Target, the HTH-type transcriptional regulator MT1864/Rv1816-like C-terminal domain-containing protein from Actinomycetes (possibly one domain of it): MLAALAIRGWVHMTLDLELVQSCKGIGSRERLYRAVLAFLTVARERPYLYALMFITPSRDPRAIITAASRAQDVFLAIVADVVGQGDARSRGALLMSSAHGIAGMERSGQLSEKKWGTTGDQLLQQLIALLGR

Starting binder, a minibinder of 85 residues: MSLEEIKKDGFDEIDKELGEDIAEKFLDYFVMGTERNPNFDEDDLDDLLDDFVEDNGLSDEDAKKFKKIASRFFRDYEKYKRRNS

The two are predicted to dock like this:
């Protein structure tokens, strides 16, 4: 069932984010980079699963929303370690929308290093470096 | 029929014969193969299916079932594209 796939996708995301959150020795900005990279990796390697998780409407979305909320809570805690609680939601939204855009441009061939002088990974690093200024 | 309905029907057919994980992964391969190649054709599909069979260790029997279903799915996809181009 497609809903079950989306739920498992979000459960796996939560576990990955919790592992990232537990890596205290690498610094908060590096944890945030790895957290956003976890989302970008799903978009790159599992684009149909990614669409089910984020874009494709479900007939009964409640269980998907619950699973997604768990991952989002962990993600926002990682963001808050960098920018503080007061800005975590807005900066988290900025990062997630940027990751979505990076994945889309990569998939359509519109984000080439030859054309822009950067990669999607480098662009994420640049975005995170600008946060908390 | 929308593209999302075609993908769902393809998913359901593969899931029935080969399981949910194989069905989902095939659609990942298909999306990856078609998004950068607007001229994706049957030769490209054959290459994709061979890669999929190898990557997922499908038996000869399962590979035969898989390729038959995937080819039917692709014909539906091509029909959709011609109507909506």
């Amino acid at each position: 069932m497609l809903a079950a796939l989306a739920i498992r996708g979000w459960v796996h995301m939560t576990l990955d984010l919790e592992l990232v959150q537990s890596c205290k020795g690498i610094g908060s900005r590096e944890r945030l980079y790895r957290a956003v990279l976890a989302f970008l990796t799903v978009a790159r390697e599992r684009p149909y699963l990614y669409a089910l998780m984020f874009i494709t409407p479900s007939r009964d979305p409640r269980a998907i929303i619950t699973a997604a909320s768990r991952a989002q809570d962990v993600f926002l805690a990682i963001v808050a370690d960098v920018v503080g609680q007061g800005d975590a939601r807005s900066r988290g939204a900025l990062l997630m929308s940027s990751a979505h855009g990076i994945a889309g441009m990569e998939r359509s061939g519109q984000l080439s290093e030859k054309k822009w002088g950067t990669t999607g990974d480098q662009l994420l690093q640049q975005l995170i470096a600008l946060l908390g200024r | 029929m929308s593209l999302e309905e075609i993908k769902k029907d393809g998913f359901d057919e593969i899931d029935k014969e080969l399981g949910e994980d194989i069905a989902e992964k095939f659609l990942d391969y298909f999306v990856m193969g078609t998004e950068r190649n607007p001229n994706f054709d049957e030769d490209d599909l054959d290459d994709l299916l061979d890669d999929f069979v190898e990557d997922n260790g499908l038996s000869d029997e399962d590979a035969k079932k898989f390729k038959k279903i995937a080819s039917r799915f692709f014909r539906d996809y091509e029909k959709y594209k011609r109507r909506n181009s």

Where do these two chains meet? The binder lays its first two helices against the target. From helix 1, Lys7 packs on the target's Tyr48, Lys8 on Leu2, and Phe11 on Leu2 and Leu5. From helix 2, Glu20 and Glu24 pair with Arg8 and Arg46, while Asp28 pairs with Arg46 and hydrogen-bonds to the backbone of Tyr48 and Leu49. Leu27 packs on Tyr48, and Val31 and Met32 on Pro47. Glu35 pairs with Arg107. So the target offers greasy side chains, one prominent tyrosine and several arginines.

Structures and outcomes alike are computed, not measured: every verdict on binding is a prediction that rests on scoring a modelled interface. Each trial is compared with the parent sequence, meaning the best design so far.

## Trial 1: positions 4, 11, 20 and 32

Q: Suppose E4Y, F11M, E20I and M32V are present together. In the parent sequence, Glu4 only grazes the target's Thr56, and Phe11 packs on Leu2 and Leu5. Glu20 pairs with Arg8, touches Leu5 and hydrogen-bonds to the backbone of Met1, while Met32 packs on Pro47. Does the binder become a poorer one?

A: Yes, a far poorer one, by prediction. The model finds no pose it can trust, so the new contacts can't be read. One likely contributor is E20I, which removes the negative charge facing Arg8, but four replacements arrive together and none can be blamed alone. The parent sequence stays as it is.

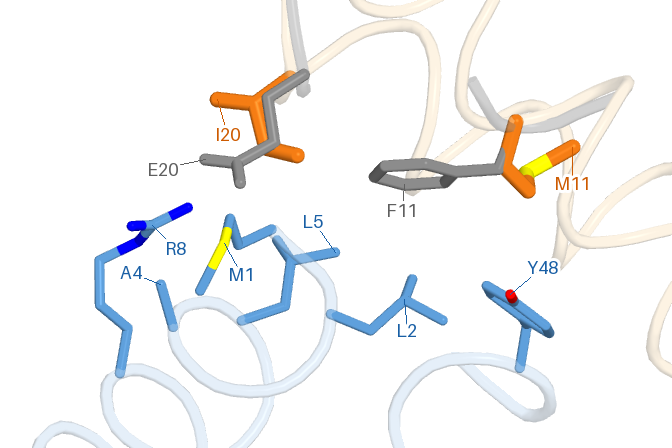
Close-up of E20I and F11M laid onto the parent's pose, with old side chains gray, new ones orange and the target's Met1, Leu2, Leu5, Arg8 and Tyr48 among the residues in blue. Only one of the repeated predictions is pictured each time, with dashes for its possible hydrogen bonds; the text follows the consensus of the predictions, so the two can differ.

## Trial 2: positions 12 and 24

Q: Where does the variant with D12I and E24A stand relative to the parent sequence? Asp12, on helix 1, has no steady contact with the target. Glu24, on helix 2, packs on Leu5 and forms a salt bridge with Arg46.

A: Ahead of it, by prediction. Ala24 still packs on Leu5 but gives up the salt bridge, and Ile12 finds no steady contact. The contacts therefore don't explain the gain, and the two replacements aren't separated. Both carry forward into the new parent sequence.

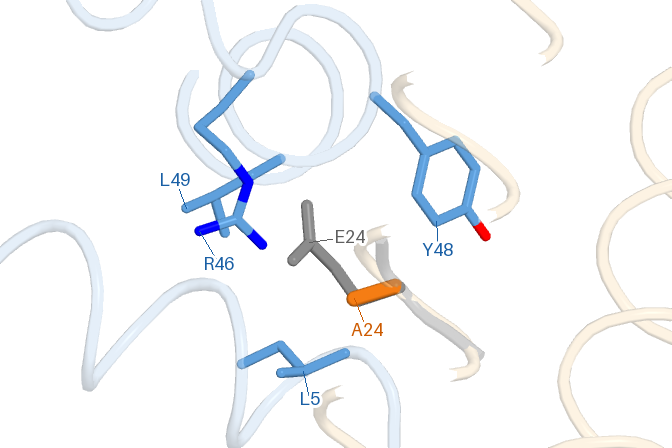
Close-up of E24A, with the target's Leu5, Arg46, Tyr48 and Leu49.

## Trial 3: positions 7, 24, 27 and 28

Q: Is there any binding benefit from K7G, A24H, L27M and D28Q? Lys7 and Leu27 both pack on Tyr48, and Ala24 packs on Leu5. Asp28 packs on Arg46 and Pro47, pairs with Arg46, and hydrogen-bonds to the backbone of Tyr48 and Leu49.

A: None; the set is predicted to be a large liability. No reliable placement emerges, so what the new side chains touch is unknown. Gln28 is longer than aspartate, which may upset a closely packed group of contacts, though the other three replacements could matter as much. All four are dropped.

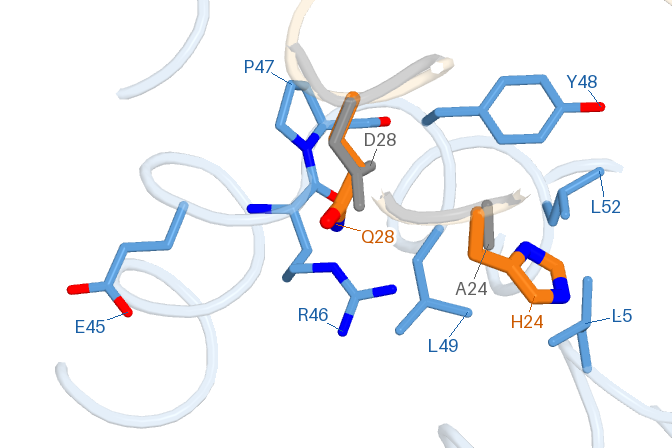
Close-up of D28Q and A24H laid onto the parent's pose, with the target's Leu5, Arg46, Pro47, Tyr48 and Leu49 among the residues drawn.

## Trial 4: positions 4 and 24

Q: What is the expected binding outcome of E4Q with A24E, relative to the parent sequence? Glu4 has no steady contact on the target, and Ala24 packs on Leu5. The second replacement restores the glutamate of the starting design.

A: Strongly impaired, by prediction. The modelled complex loses its confident arrangement. The contacts offer no explanation: Glu24 paired well with Arg46 in the starting design, and position 4 was hardly engaged. Neither replacement is kept.

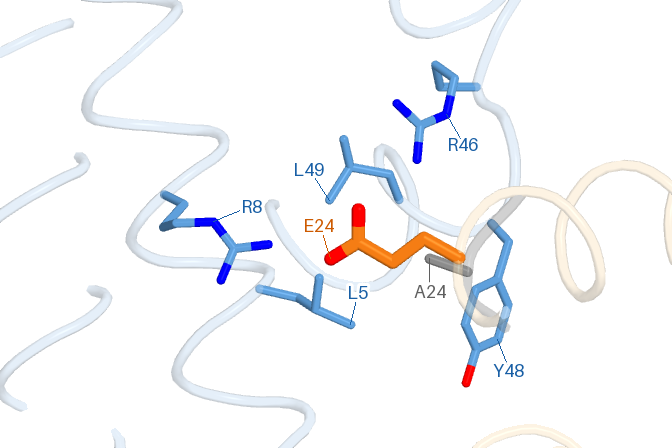
Close-up of A24E laid onto the parent's pose, with the target's Leu5, Arg8, Arg46, Tyr48 and Leu49.

## Trial 5: positions 11, 20, 24 and 31

Q: Stronger binder, weaker binder or no change: which bin suits F11Y, E20L, A24M and V31I? Phe11 packs on Leu2 and Leu5, Glu20 packs on Leu5 and Arg8 and pairs with the latter, Ala24 packs on Leu5, and Val31 packs on Pro47.

A: Weaker binder, and by a wide margin, according to the prediction. Again the model cannot settle the complex. Leu20 has no charge to offer Arg8, a plausible part of the cost, but the set can't be divided into individual effects. The parent sequence is unchanged.

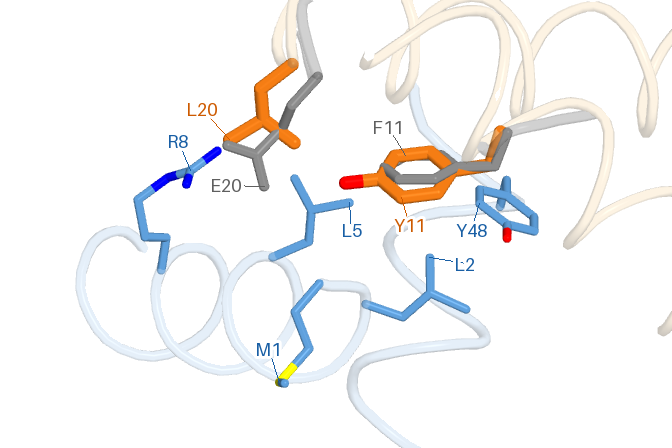
Close-up of F11Y and E20L laid onto the parent's pose, with the target's Met1, Leu2, Leu5, Arg8 and Tyr48.

## Trial 6: positions 8 and 32

Q: A quick check on K8D with M32E: gain, loss or wash? Lys8, on helix 1, makes only marginal contact with Leu2. Met32, on helix 2, packs on Pro47.

A: Loss, predicted to be large. No dependable contacts can be listed for either new residue. Glu32 places a charge where an apolar side chain had packed on proline, which may be unfavorable. K8D isn't tested separately, so its share is open. Both replacements are set aside.

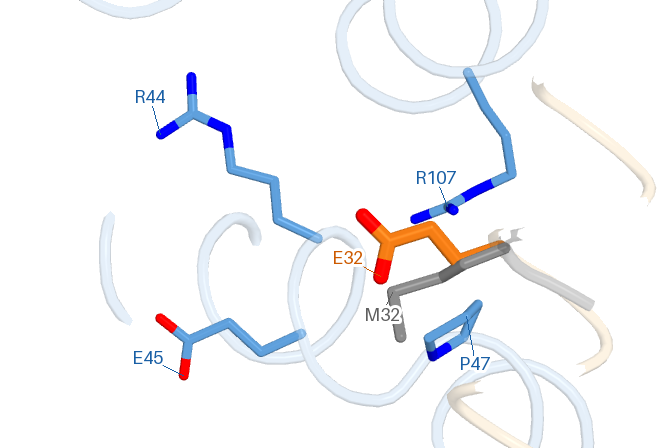
Close-up of M32E laid onto the parent's pose, with the target's Arg44, Glu45, Pro47 and Arg107.

## Trial 7: positions 24, 28 and 32

Q: Suppose A24D, D28S and M32I are present. Ala24 packs on Leu5, and Met32 on Pro47. Asp28 packs on Arg46 and Pro47, holds its salt bridge to Arg46, and hydrogen-bonds to the backbone of Tyr48 and Leu49. Is this a poorer binder?

A: Yes, much poorer, by prediction. The interface is no longer modelled with confidence. Serine is smaller than aspartate and uncharged, so it may fall short of the contacts Asp28 makes. That is an inference about one member of a set of three, none of which is retained.

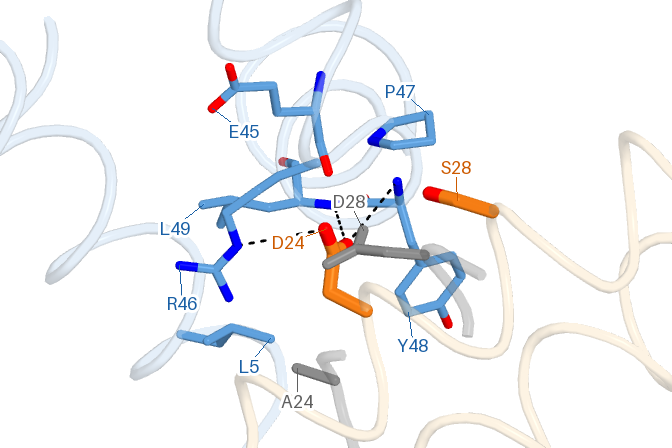
Close-up of D28S and A24D, with the target's Leu5, Glu45, Arg46, Pro47, Tyr48 and Leu49.

## Trial 8: positions 8 and 31

Q: Where does K8N with V31M stand relative to the parent sequence? Lys8 brushes Leu2, and Val31 packs on Pro47.

A: Ahead, by prediction. Met31 keeps Pro47 and adds Tyr48, and Ala24 now touches Tyr48 too. Asn8 has no steady contact, while Lys7 loses its packing on Tyr48. The longer apolar side chain at 31 probably helps by covering more of the tyrosine, though K8N comes with it and may contribute. Both replacements join the parent sequence.

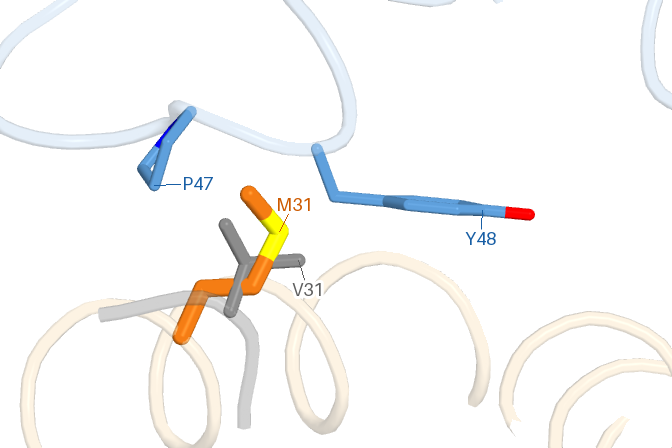
Close-up of V31M, with the target's Pro47 and Tyr48.

## Trial 9: positions 24, 28 and 32

Q: Is there any binding benefit from A24E, D28N and M32I? Ala24 packs on Leu5 and Tyr48, and Met32 on Glu45 and Pro47. Asp28 packs on Arg46 and Pro47, pairs with Arg46, and hydrogen-bonds to the backbone of Tyr48 and Leu49.

A: Yes, a predicted benefit. Glu24 packs on Leu5 and forms a salt bridge with Arg46. Asn28 gives up its own salt bridge and the Leu49 bond, but keeps its packing and the bond to the Tyr48 backbone. Ile32 stays on Pro47. Elsewhere, Asn8 gains Leu2 and a hydrogen bond to Tyr48, while Glu20 loses Leu5 and Asp21 loses a salt bridge with Arg8. Perhaps Arg46 is still satisfied because its negative partner has moved from 28 to 24. All three replacements are carried forward together.

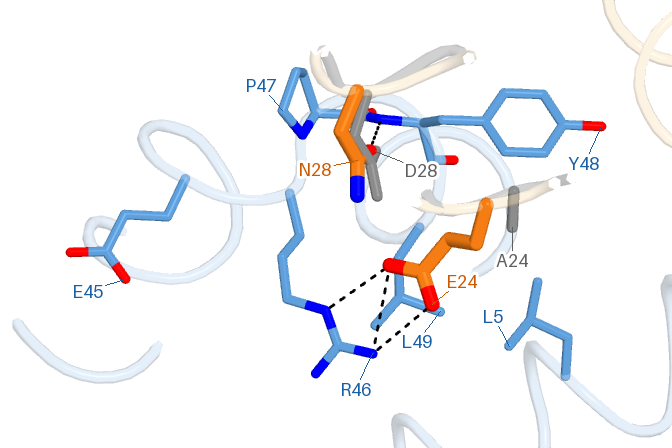
Close-up of D28N and A24E, with the target's Leu5, Glu45, Arg46, Pro47, Tyr48 and Leu49.

## Trial 10: positions 8 and 11

Q: What is the expected outcome of N8R with F11Q? Asn8 packs on Leu2 and hydrogen-bonds to Tyr48. Phe11 packs on Leu2, Leu5 and Tyr48.

A: Severely impaired relative to the parent sequence, by prediction. The model gives no trustworthy picture of the new contacts. Gln11 is polar where an aromatic ring had sat among apolar side chains, a likely handicap, but N8R may share the blame. Neither is adopted.

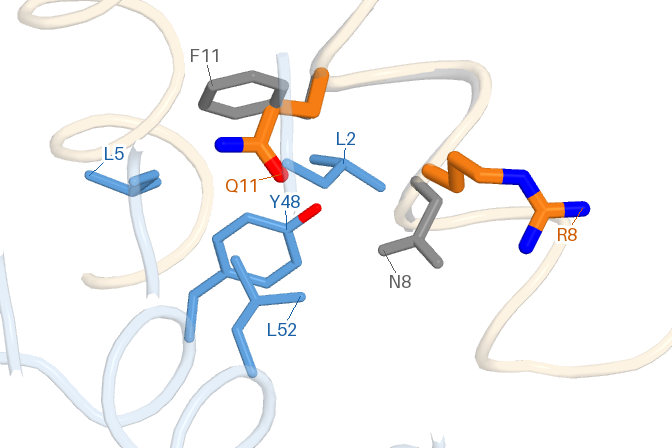
Close-up of N8R and F11Q laid onto the parent's pose, with the target's Leu2, Leu5, Tyr48 and Leu52.

## Trial 11: positions 4, 7, 35 and 67

Q: Into which bin do E4Q, K7M, E35G and K67R fall: stronger, weaker or unchanged? Glu4 has no steady contact, and Lys7 only skims Tyr48. Glu35, on helix 2, packs on Arg107 and pairs with it. Lys67, on helix 4, is away from the target.

A: Stronger binder, by prediction. Gln4 now packs on Ile55 and Met7 on Tyr48. Gly35 keeps only slight contact with Arg107 and Ser108, and Arg67 touches nothing steadily. Apolar Met7 probably suits the tyrosine's ring better than a charged lysine, although the gain belongs to the set as a whole. All four replacements enter the parent sequence.

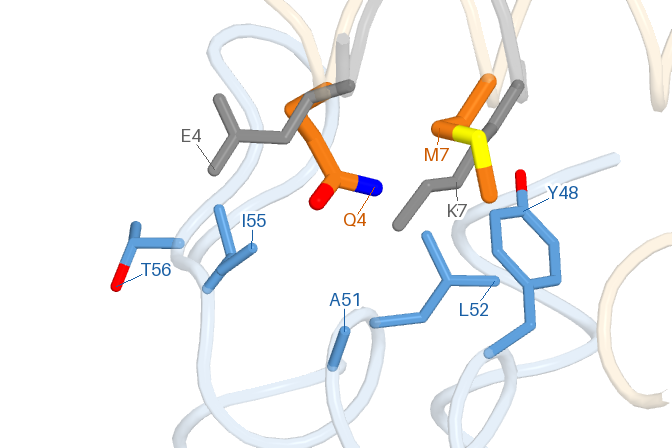
Close-up of E4Q and K7M, with the target's Tyr48, Ala51, Leu52, Ile55 and Thr56.

## Trial 12: positions 24 and 32

Q: A quick check on E24L with I32W: gain, loss or wash? Glu24 holds the salt bridge with Arg46, and Ile32 packs on Pro47.

A: Loss, and a large one in the prediction. The new side chains can't be placed reliably. With residue 28 now an uncharged asparagine, Leu24 probably leaves Arg46 without a negative partner. The bulky Trp32 may also do harm, and the trial can't separate the two. The parent sequence stands.

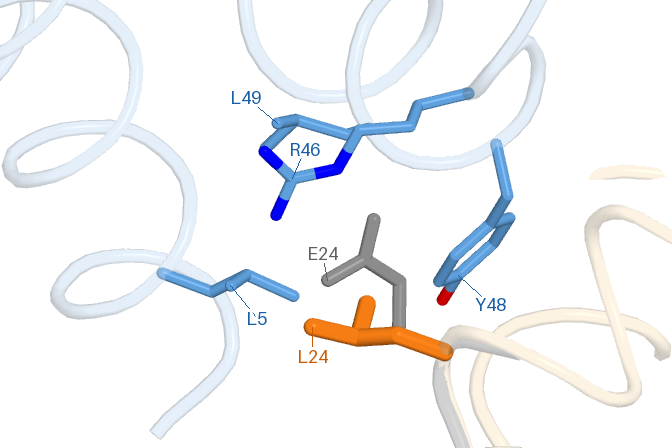
Close-up of E24L laid onto the parent's pose, with the target's Leu5, Arg46, Tyr48 and Leu49.

## Trial 13: positions 12, 20, 24 and 27

Q: Suppose I12D, E20D, E24Q and L27M are present. Ile12 lightly touches Met1 and Leu2, Glu20 pairs with Arg8, Glu24 pairs with Arg46, and Leu27 packs on Tyr48. Does binding suffer?

A: Yes, badly, by prediction. No settled interface comes out of the model. Gln24 is close in size to glutamate but lacks its charge, so a weakened hold on Arg46 is a reasonable suspicion. It remains one suspicion among four replacements, all discarded.

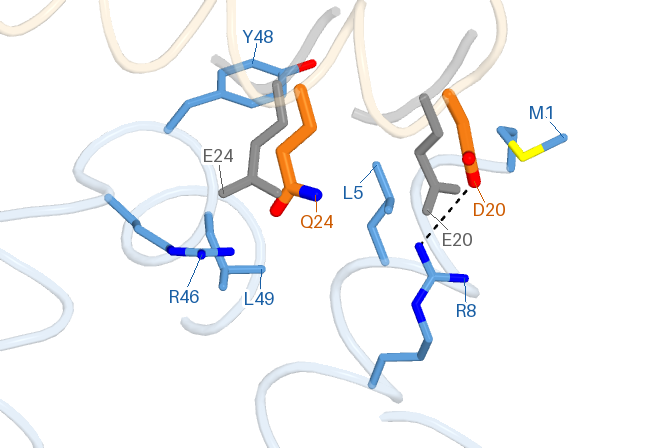
Close-up of E24Q and E20D, with the target's Met1, Leu5, Arg8, Arg46, Tyr48 and Leu49.

## Trial 14: positions 11, 24, 28 and 35

Q: Where does the variant with F11L, E24V, N28R and G35N stand? Phe11 packs on Met1, Leu2, Leu5 and Tyr48, and Glu24 pairs with Arg46. Asn28 packs on Arg46 and Pro47 and hydrogen-bonds to the backbone of Tyr48. Gly35 is only marginally in touch with Arg107 and Ser108.

A: Far behind the parent sequence, by prediction. The contacts of the new residues remain undetermined. Arg28 puts a positive charge beside the target's Arg46 just as E24V removes a negative one, so repulsion is a likely factor. The other two replacements aren't cleared, and none is kept.

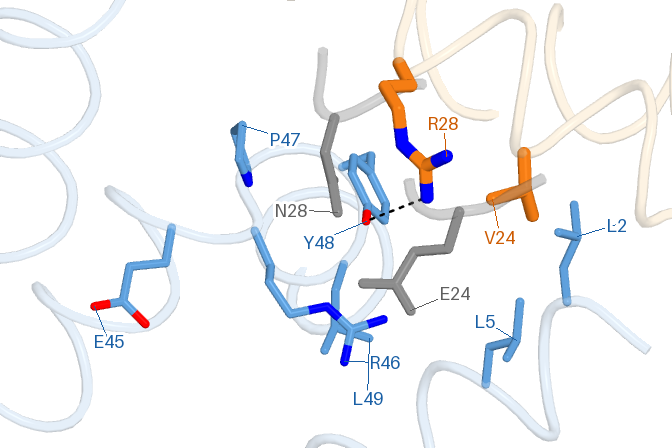
Close-up of N28R and E24V, with the target's Leu2, Leu5, Arg46, Pro47 and Tyr48 among the residues drawn.

## Trial 15: positions 1 and 61

Q: Is there any binding benefit from M1P with E61R? The binder's own Met1 lies in a loop and Glu61 on helix 4, and neither has steady contact with the target.

A: No benefit and no harm, by prediction. Pro1 and Arg61 don't reach the target steadily either, which probably explains the small effect. The one listed change is that Phe11 loses its packing on the target's Met1. The parent sequence remains the reference, without these replacements.

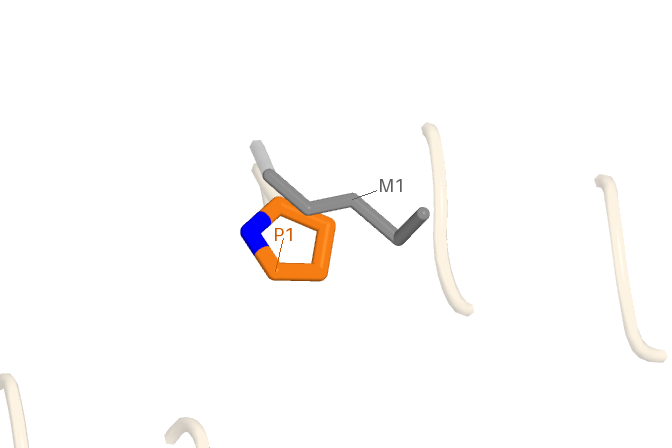
Close-up of M1P, with no target residue close enough to be drawn.

## Trial 16: positions 27 and 36

Q: What is the expected outcome of L27V with R36G? Leu27 packs on Tyr48 from helix 2. Arg36, further along that helix, has only faint contact with Arg107.

A: Heavily impaired, by prediction, with no pose firm enough to interpret. Valine is smaller than leucine and may cover less of Tyr48. Since Arg36 contributes little visible contact, L27V is the easier suspect, but the pair isn't separated. Both are rejected.

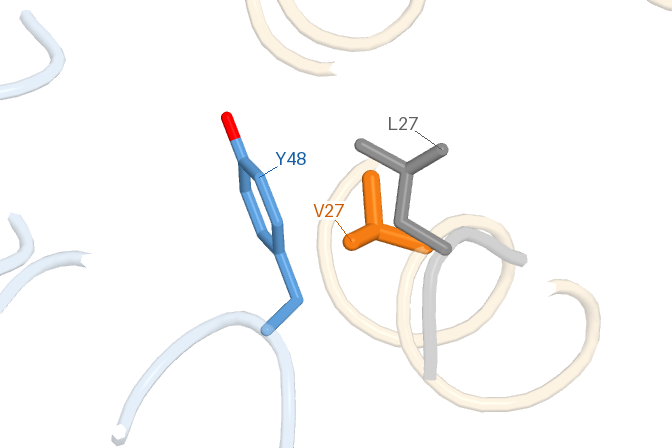
Close-up of L27V laid onto the parent's pose, with the target's Tyr48.

## Trial 17: positions 11, 20 and 24

Q: Stronger, weaker or no change for F11V, E20Y and E24S? Phe11 packs on Met1, Leu2, Leu5 and Tyr48, Glu20 pairs with Arg8, and Glu24 pairs with Arg46.

A: Weaker binder, by a large predicted margin. The replacement side chains have no reliable contacts to report. Tyr20 and Ser24 together remove both negative charges that face the target's arginines, a likely cost. F11V also trades a ring for a smaller side chain, so the blame may be shared. The parent sequence holds.

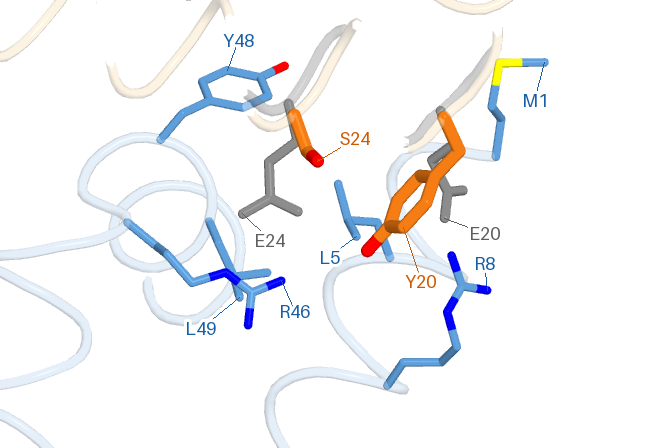
Close-up of E20Y and E24S laid onto the parent's pose, with the target's Met1, Leu5, Arg8, Arg46, Tyr48 and Leu49.

## Trial 18: positions 8 and 31

Q: A quick check on N8D with M31N: gain, loss or wash? Asn8 packs on Leu2 and hydrogen-bonds to Tyr48. Met31 packs on Pro47 and Tyr48.

A: Loss, again predicted to be large. The complex isn't modelled with confidence. Asn31 is smaller and more polar than methionine, so it probably suits proline and the tyrosine ring less well. N8D may add to the damage. Neither goes forward.

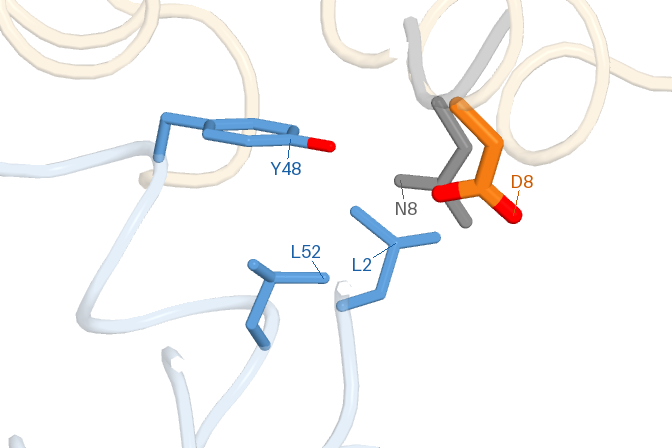
Close-up of N8D laid onto the parent's pose, with the target's Leu2, Tyr48 and Leu52.

## Trial 19: positions 7, 8, 20 and 31

Q: Suppose M7R, N8Q, E20Q and M31I are present. Met7 packs on Tyr48, Asn8 packs on Leu2 and hydrogen-bonds to Tyr48, Glu20 pairs with Arg8, and Met31 packs on Pro47 and Tyr48. Is the result a poorer binder?

A: Yes, a poorer one, by prediction, though here the contacts can be read. Arg7 only grazes Tyr48. Gln8 keeps Leu2 but loses the hydrogen bond, and Gln20 replaces the salt bridge to Arg8 with a hydrogen bond. Ile31 holds both of its partners. The weakened contacts at 7, 8 and 20 plausibly account for the drop, in shares unknown. The parent sequence is kept.

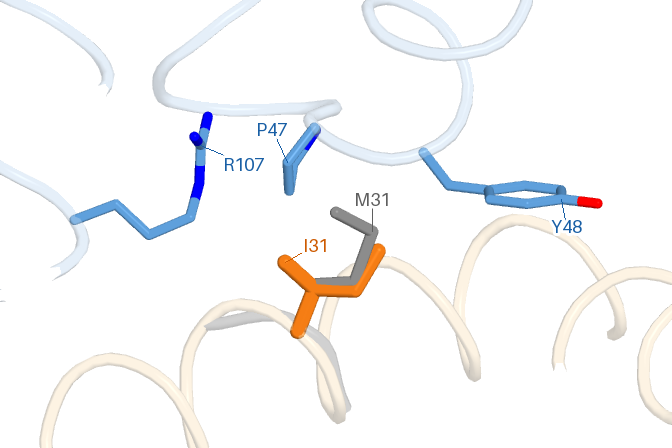
Close-up of M31I, with the target's Pro47, Tyr48 and Arg107.

## What this target wants

The best design overall is the parent sequence established in trial 11, predicted to bind far better than the starting binder: MSLQEIMNDGFIEIDKELGEDIAEKFLNYFMIGTGRNPNFDEDDLDDLLDDFVEDNGLSDEDAKKFRKIASRFFRDYEKYKRRNS

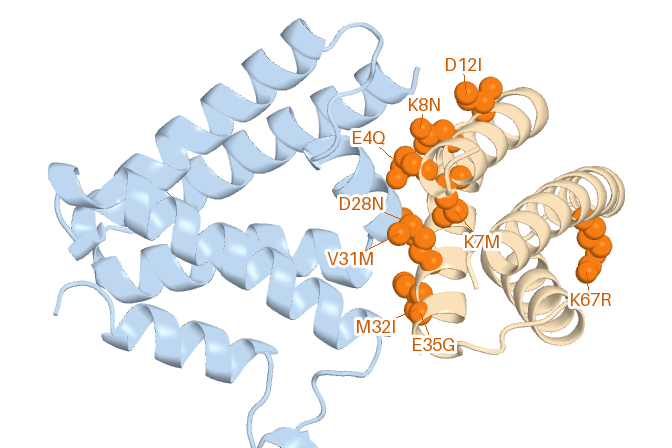
The whole final complex, with the target pale blue, the binder pale orange and the side chains that differ from the start shown as orange spheres.

What do the predictions favor? On helix 1, they favor an apolar side chain at 7 to lie on Tyr48; methionine serves, while glycine and arginine appear only in losing sets. Position 8 suits asparagine, which reaches Leu2 and Tyr48; aspartate, arginine and glutamine all appear in sets that fare worse. Phe11 is worth keeping, since every set that replaces it, whether with an apolar, polar or tyrosine side chain, falls far behind.

On helix 2, a negative charge at 20 answers Arg8, and no set that changes Glu20 succeeds. Position 24 depends on its surroundings: alanine does well beside Asp28, but once residue 28 is asparagine, glutamate is the partner for Arg46, and every set that removes it loses. Position 28 favors a compact polar residue, aspartate or asparagine, over glutamine, serine or arginine. Leu27 is best left alone. Position 31 wants an apolar side chain long enough to touch both Pro47 and Tyr48, with methionine the best supported. Position 32 accepts methionine or isoleucine against Pro47, while glutamate and tryptophan are doubtful.

The things to avoid, then, are stripping negative charge from the arginines, adding positive charge beside Arg46, and placing polar groups against the greasy patch. Most replacements were tried in company, so these are leanings of the model, not isolated effects, and whether any of these designs truly binds is unknown.